Antibody substitutions against a Clonostachys protein

The target is a carboxymuconolactone decarboxylase-like domain-containing protein from Clonostachys.

Target sequence (residues unprefixed): MSDDKLTTGARLALEFFGAEPLQKIGADARDDLPNSIGREYIAEVCFSSYDRPGLEFRERLMINIAMLVALNRAPELRLHIWAGLKNGLTEEQICEIIRHTMIYCGVPAGRDALRIASDIFHERKQAAEKSSGKERL

Starting antibody Fv (heavy chain H:, light chain L:, each numbered sequentially): VH: EVQLVESGGGLVQPGGSLRLSCAASGFPIDYKVMSWVRQAPGKGLEWVSLITAVSKYPYYADSVKGRFTISRDNSKNTLYLQMNSLRAEDTAVYYCARDYATFYFSSDDVWGQGTLVTVSS VL: DIQMTQSPSSLSASVGDRVTITCQASQDKYVLSNWYQQKPGKAPKLLIYDNNKLQTGVPSRFSGSGSGTDFTFTISSLQPEDIATYYCQQAFFTYSTFGQGTKVEIK

Predicted starting complex, target first:
């Protein structure tokens, strides 16, 4: 029996972002109506759409990052840059996507996006160094 | 304070029906994933059902699909479990819980004391 | 659809011992594990959520780890008050499954 859209979207959101970014959003959010609507509706409507054939997560992330730079959606852009790295985009590719958006969206939007990318790359490096130090034999 | 209290358990014959209630106090259930979990005497925990926080979609364990119905009445701040076509293997203590679900990332589980359902002739 | 196979079914250890309990999911559907403690006649209590996160108010001797289909719960130094049955649970958004339980006793 196939999963419904809410189940499918929740699974895909977890695969797309990973548990830790979603947990941080949940831990930082109030347990109230707006946040409950957001969690359920985004899974049911947005992420269930990622079950469609034709584009993989990596390709969707390239598109999402470009659109989020153009729309100046910094909090969401942070999440999608992190997801990009998780899903196989390199730091160089993320920077090239942002550089490409400057051609059409202007330097201020692209510069803001490069600062966000720099913060995420730094945070990821620090997390990796902490994990590597604990895992060394 | 935050509390869940189950009621409606009892003795019922196979094939019979029973309705469990779970009254919540100290928080509105409107925005919470709510669950039923059961435990047969001397056995482990078995998830039975949940209902989502705002979309109100019900989900069921395979062992109870088609026989049990979860619902909530937000105006009474109460969760329900309608149990039909009861079988001996449904004999258990039934717990109501404010459920932890991965996508919701709430660390805030709350359990009731349980209500015993006995299905026998 | 996903089964959680928990092992061992019971164990006996001395105060201060390191105790390890494992769970294996039957499918890798990107599930996360939760771990519960249950004392006789009481409702379960959440200790660990999302594989490795410690619930508020739970002592730091409890920990969890794992990914994919293999999950581990550890008590670093068993205490007398830790006598209980422990359950793993897969934490998927719209359904849930518990392991069979592990009864922990003191030698």
């Amino acid at each position: 029996m196939s999963d419904d859209k809410l189940t499918t979207g929740a699974r895909l959101a977890l695969e797309f972002f990973g548990a830790e970014p979603l947990q941080k959003i949940g831990a930082d959010a109030r347990d109230d109506l707006p946040n409950s609507i957001g969690r359920e509706y985004i899974a049911e409507v947005c992420f269930s759409s990622y079950d469609r054939p034709g584009l993989e997560f990596r390709e969707r992330l390239m598109i999402n990052i470009a659109m989020l730079v153009a729309l100046n959606r910094a909090p969401e852009l942070r999440l999608h840059i992190w997801a990009g790295l998780k899903n196989g985009l390199t730091e160089e590719q993320i920077c090239e996507i942002i550089r490409h958006t400057m051609i059409y969206c202007g330097v201020p939007a692209g510069r803001d996006a490069l600062r966000i990318a720099s913060d995420i790359f730094h945070e990821r490096k620090q997390a990796a160094e902490k994990s590597s130090g604990k895992e060394r034999l | 304070e935050v509390q869940l209290v189950e009621s409606g358990g009892g003795l019922v014959q196979p094939g019979g029906s029973l309705r469990l209630s779970c009254a919540a106090s100290g928080f509105p259930i409107d925005y919470k994933v709510m669950s039923w979990v059961r435990q047969a005497p001397g056995k482990g925990l078995e998830w039975v059902s949940l209902i989502t926080a705002v979309s109100k979609y019900p989900y069921y364990a395979d062992s109870v699909k088609g026989r049990f119905t979860i619902s909530r009445d937000n105006s009474k701040n109460t969760l329900y479990l309608q149990m039909n076509s009861l079988r001996a293997e449904d004999t258990a203590v039934y717990y109501c819980a404010r459920d932890y679900a991965t996508f919701y990332f709430s660390s805030d589980d709350v359990w009731g004391q349980g209500t015993l359902v006995t299905v026998s002739s | 659809d996903i089964q959680m196979t928990q092992s061992p079914s019971s164990l006996s250890a001395s105060v201060g011992d390191r105790v390890t309990i494992t769970c294996q999911a039957s499918q890798d559907k990107y599930v996360l594990s939760n771990w519960y403690q249950q004392k006789p006649g009481k409702a379960p209590k959440l200790l660990i959520y999302d594989n490795n996160k410690l619930q508020t108010g739970v002592p730091s001797r409890f920990s969890g780890s794992g990914s994919g289909t293999d999950f581990t719960f550890t008590i670093s130094s068993l205490q007398p008050e830790d006598i209980a049955t422990y359950y793993c649970q897969q934490a998927f958004f719209t359904y849930s499954t518990f392991g069979q339980g592990t009864k922990v006793e003191i030698k």

All structures and binding effects here are computed estimates, untested by experiment.

1. What would you expect from F to L at position L:93, whose ring rests against target L6, A10 and E40? Expect roughly unchanged binding, so the starting design remains the incumbent, the best so far. Leucine keeps L6 and A10 but loses E40, suggesting that a smaller hydrophobic group suffices here.

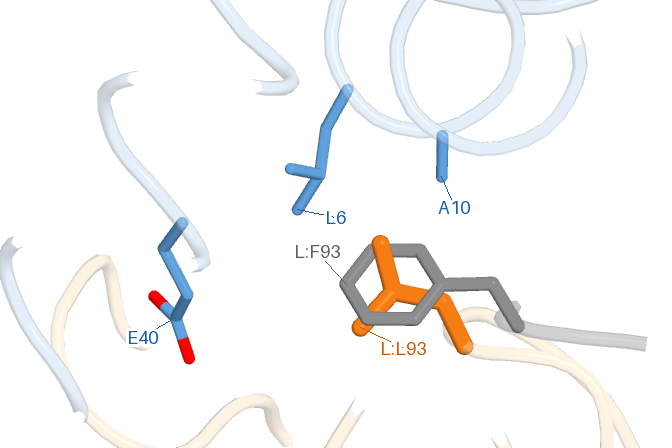
F to L at position L:93 near target L6, A10 and E40, with the old side chain gray, the new orange and the target blue. The close-ups each come from a single predicted structure, whose polar contacts are dashed; the description keeps to bonds found in a majority of the models.

2. Is the binder better with Y to V at position H:57, Y to D at H:59 and Y to V at L:30? H:Y57 touches L6 and hydrogen-bonds to E44, H:Y59 hydrogen-bonds to D4, and L:Y30 has no consistent partner. No, it is predicted to be far poorer. No reliable complex emerges; lost aromatic packing and an acid near D4 are both plausible causes.

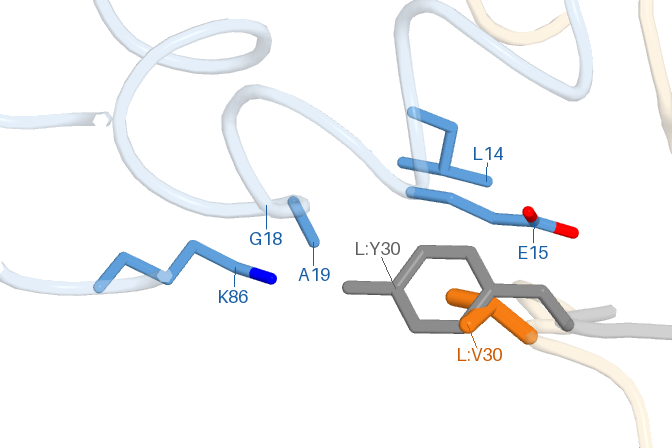
Y to V at position L:30, with target L14, E15, G18, A19 and K86.

3. Can V to L at position H:54, S to N at H:55 and F to R at H:103 beat the incumbent? H:V54 touches S36, I37 and E40, H:S55 hydrogen-bonds to E40, and H:F103 meets A10, L22 and R39. No, the prediction is about a tie. Leucine preserves valine's contacts, asparagine disengages, and arginine trades packing for a salt bridge with target D31. That bridge and a new H:T52 hydrogen bond to E40 may offset the losses.

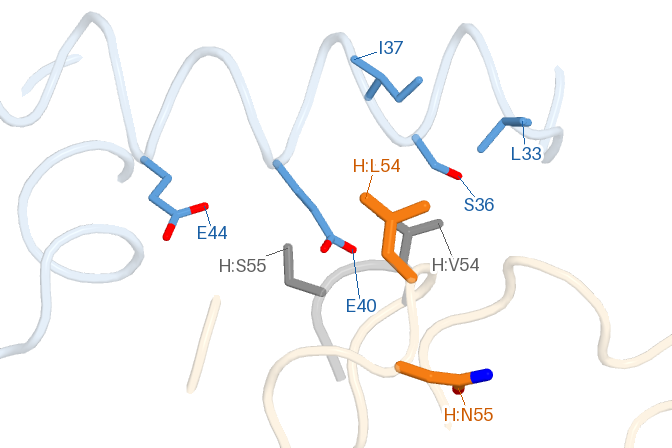
V to L at position H:54 and S to N at H:55, with target L33, S36, I37, E40 and E44.

4. Do Y to A at position H:31, S to T at H:55 and F to G at L:92 compromise binding? H:Y31 contacts D32, L33 and S36, H:S55 bonds to E40, and L:F92 leans on T7. Yes, predicted binding is badly compromised. The model finds no dependable placement; removing two rings may cost too much packing, though no substitution is isolated.

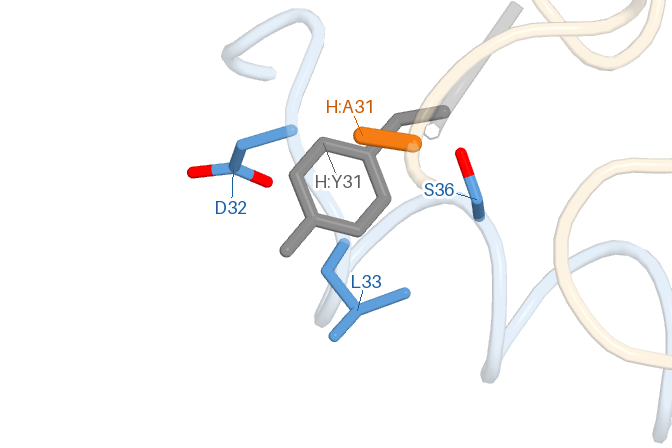
Y to A at position H:31, with target D32, L33 and S36.

5. What should follow from Y to E at position H:59, which bonds to D4, and K to N at L:53, which touches Q23? Expect much weaker binding, with no trustworthy complex to inspect. This second acid at H:59 strengthens the suspicion of repulsion from D4, although losing the lysine could also matter.

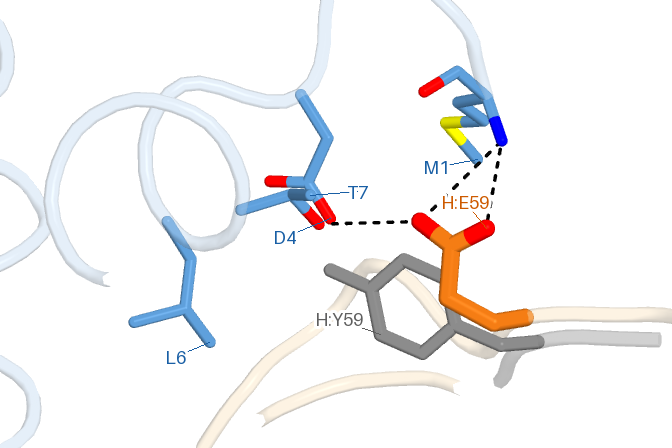
Y to E at position H:59, with target M1, D4, L6 and T7.

6. Does the binder improve with Y to N at position H:104 and Y to D at L:30? H:Y104 lies against R39 and hydrogen-bonds to E40, while L:Y30 lacks a steady contact. Yes, predicted binding improves, and both substitutions enter the incumbent. Asparagine sits against A10 and L22, aspartate only grazes L14 and A19, and H:Y59 gains L6. Tyrosine may have fitted awkwardly at H:104, but the contacts do not clearly explain the gain.

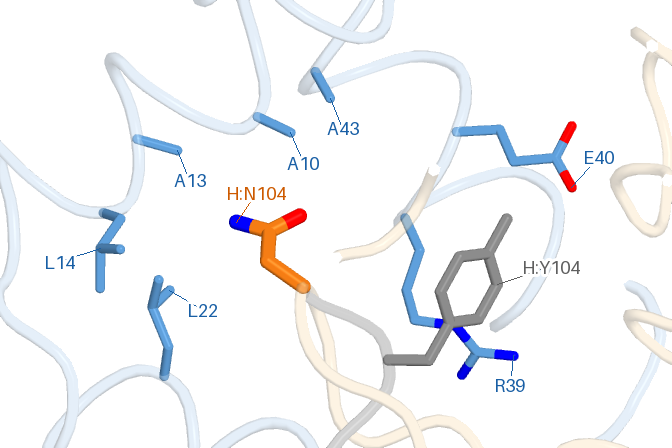
Y to N at position H:104, with target A10, A13, L14, L22, R39, E40 and A43.

7. Can A to S at position H:53 and T to H at L:94 out-bind the incumbent? The H:A53 backbone bonds to E40, while L:T94 touches L6 and hydrogen-bonds to T7. No, the variant falls short in the prediction. Serine adds hydrogen bonds to R39 and E40, but histidine merely rests on T7, and both it and H:Y59 lose L6. The added bonds may not repay those losses.

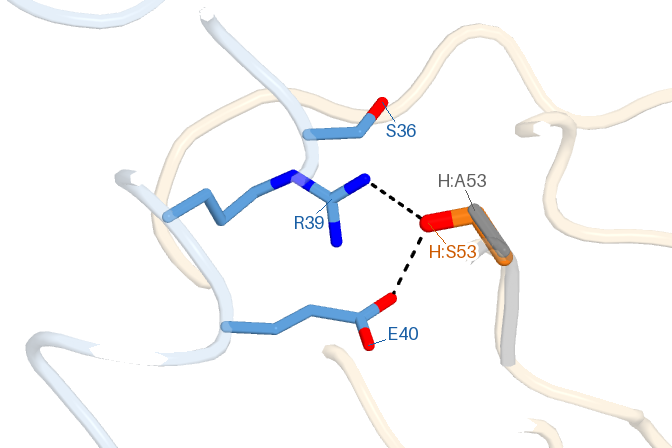
A to S at position H:53, with target S36, R39 and E40.

8. Is binding harmed by Y to F at position H:31 and S to Y at H:55? H:Y31 touches L33 and bonds through its backbone to S36; H:S55 bonds to E40 through both backbone and hydroxyl. Yes, modeled binding suffers. Phenylalanine spreads over target D31, D32 and L33 without the S36 bond, and tyrosine keeps only the backbone bond to E40. Packing seems a poor replacement for hydrogen bonds on this acidic surface.

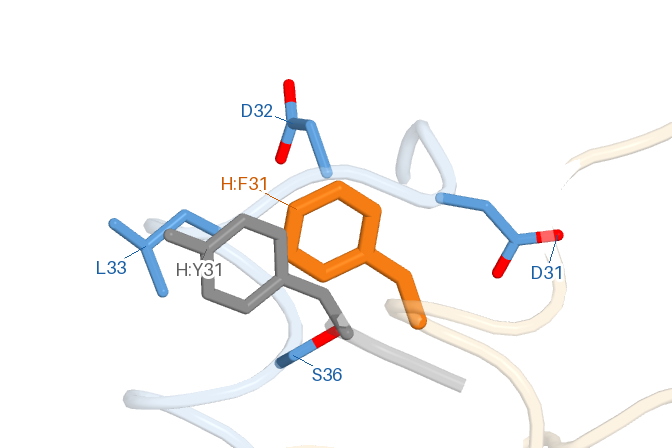
Y to F at position H:31, with target D31, D32, L33 and S36.

9. What would you expect from Y to V at position H:57, which contacts L6 and E44, and D to H at L:30, which skims L14 and A19? Expect weaker binding. Histidine settles against L14, but valine only brushes D4, probably being too short to reach tyrosine's partners.

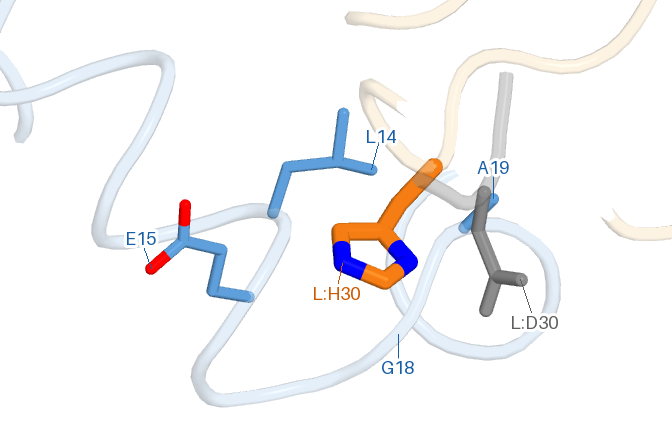
D to H at position L:30, with target L14, E15, G18 and A19.

10. Do V to L at position H:54 and Y to F at H:59 make a better binder? H:V54 contacts S36, I37 and E40; H:Y59 touches L6 and hydrogen-bonds to D4. No, a poorer one is predicted. Both keep their packing, but phenylalanine has no hydroxyl for D4, H:S55 loses its E40 bonds and H:Y31 its S36 bond. Leucine was part of the tie in trial 3, so the missing hydroxyl is a reasonable suspect.

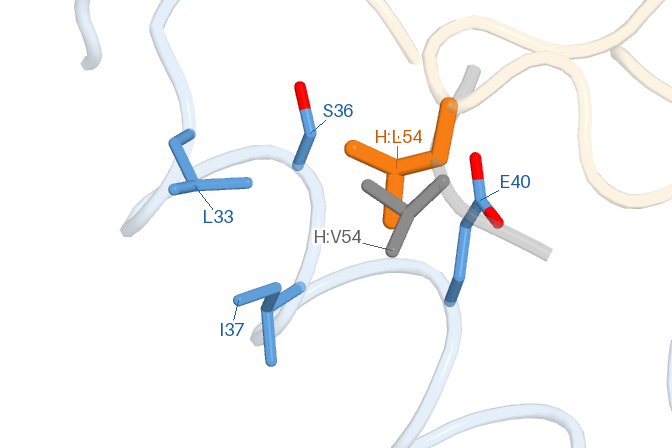
V to L at position H:54, with target L33, S36, I37 and E40.

11. Can Y to H at position H:57 and F to E at L:92 outdo the incumbent? The tyrosine contacts L6 and E44, and the phenylalanine now covers A10 and L14. No, predicted binding falls far short. Histidine scarcely reaches D4, while glutamate forms a salt bridge with R11. One charge pair apparently cannot replace the packing lost at both sites.

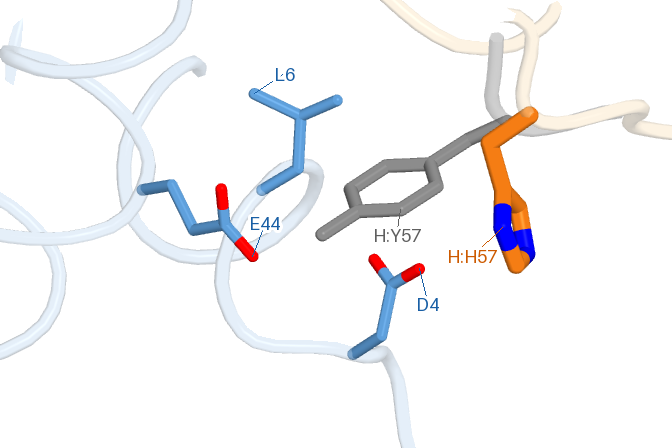
Y to H at position H:57, with target D4, L6 and E44.

12. Do Y to D at position H:31, A to T at H:101 and N to F at H:104 weaken binding? H:Y31 contacts L33 and S36, H:A101 grazes R39, and H:N104 touches A10 and L22. No, they are predicted to strengthen it, and all three are kept. Aspartate retains the S36 bond and adds one to the L33 backbone, while threonine's backbone bonds to target D31 and R39. Phenylalanine nestles among A10, A13, L22, R39 and A43, a largely nonpolar pocket that plausibly suits a ring without a hydroxyl. Credit cannot be apportioned.

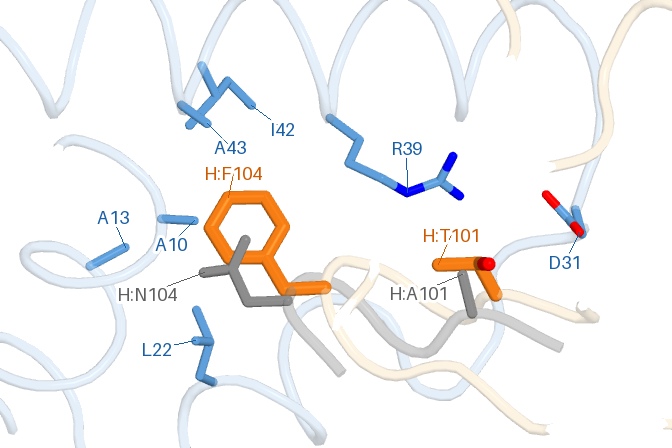
N to F at position H:104 and A to T at H:101, with target A10, A13, L22, D31, R39, I42 and A43.

13. What should come of T to L at position H:52, which only lightly touches L6 and E40? Expect stronger binding; leucine joins the incumbent. It presses against both residues, probably filling a gap, and H:F103, L:F92 and L:F93 gain packing too. This lone substitution succeeds even though H:Y57 loses E44 and H:Y59 loses L6.

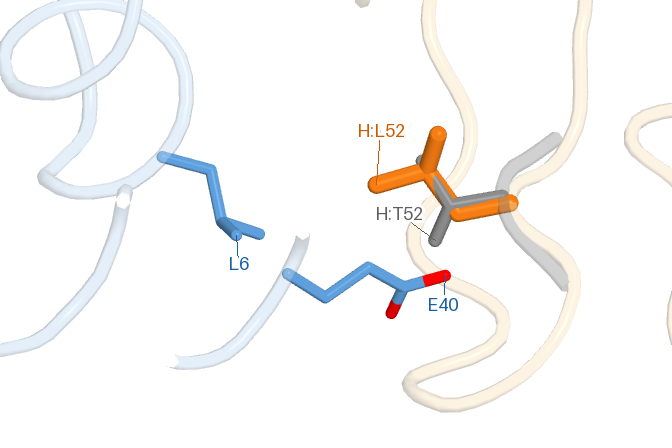
T to L at position H:52, with target L6 and E40.

14. Is the binder better with F to L at position H:103, D to P at L:30 and D to Y at L:50? H:F103 contacts L22, I25, R39 and I42, L:D30 skims L14 and A19, and L:D50 hydrogen-bonds to Q23. No, it is predicted to be poorer. Proline packs against L14 and A19, and tyrosine holds Q23 with a backbone bond. Leucine gains G26 but stops packing against R39 and I42, and L:F92 and L:F93 each lose a contact, so a looser fit may be responsible.

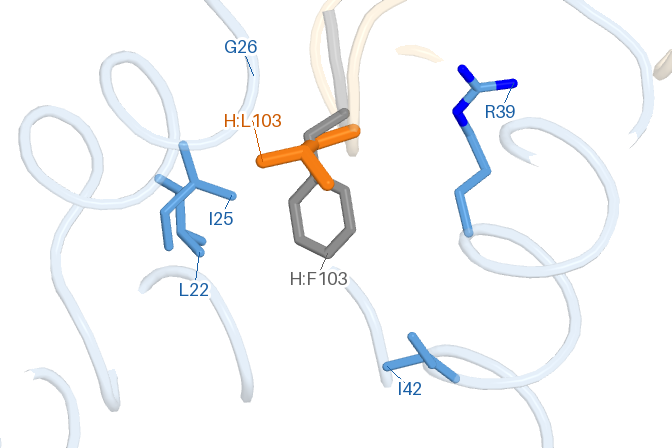
F to L at position H:103, with target L22, I25, G26, R39 and I42.

15. Can Y to K at both positions H:57 and H:100 out-bind the incumbent? H:Y57 now touches only L6, and H:Y100 rests on target D31. Yes, according to the prediction, and both are kept. H:K57 retains L6 and forms a salt bridge with E44, offering reach and charge that valine and histidine apparently lacked. H:K100 hardly touches D31, though H:T101 gains side-chain hydrogen bonds to D31 and R39, so either lysine may contribute.

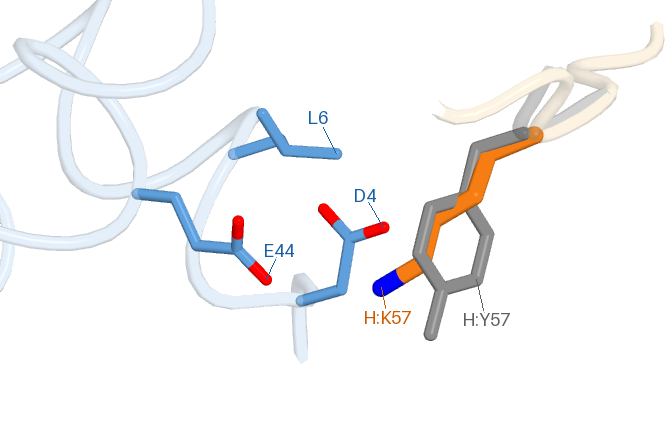
Y to K at position H:57, with target D4, L6 and E44.

The overall best design combines trials 6, 12, 13 and 15, and is predicted to bind far better than the start: VH: EVQLVESGGGLVQPGGSLRLSCAASGFPIDDKVMSWVRQAPGKGLEWVSLILAVSKKPYYADSVKGRFTISRDNSKNTLYLQMNSLRAEDTAVYYCARDKTTFFFSSDDVWGQGTLVTVSS VL: DIQMTQSPSSLSASVGDRVTITCQASQDKDVLSNWYQQKPGKAPKLLIYDNNKLQTGVPSRFSGSGSGTDFTFTISSLQPEDIATYYCQQAFFTYSTFGQGTKVEIK

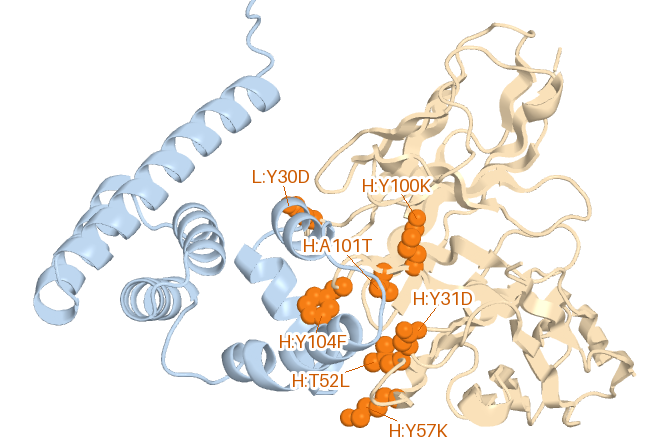
The final complex, with the target pale blue, the binder pale orange and side chains that differ from the start as orange spheres.

What does this target want from a binder? The predictions favor hydrophobic packing across its helices: phenylalanines at H:103, H:104, H:105 and L:92 converge on L22, with leucine at H:52 against E40 and phenylalanine or leucine at L:93 against L6 and A10.

Its polar sites appear to need precise partners. The backbone of H:53 to H:55 and the H:S55 hydroxyl hold E40, while H:D31 bonds to L33 and S36, and H:T101 to target D31 and R39. Position H:57 favors a long, positive side chain reaching E44, and H:59 a tyrosine bonding to D4.

The predictions discourage acids at H:59, shorter side chains at H:57 and removing the ring at L:92, with the caution that each was tried only alongside other substitutions.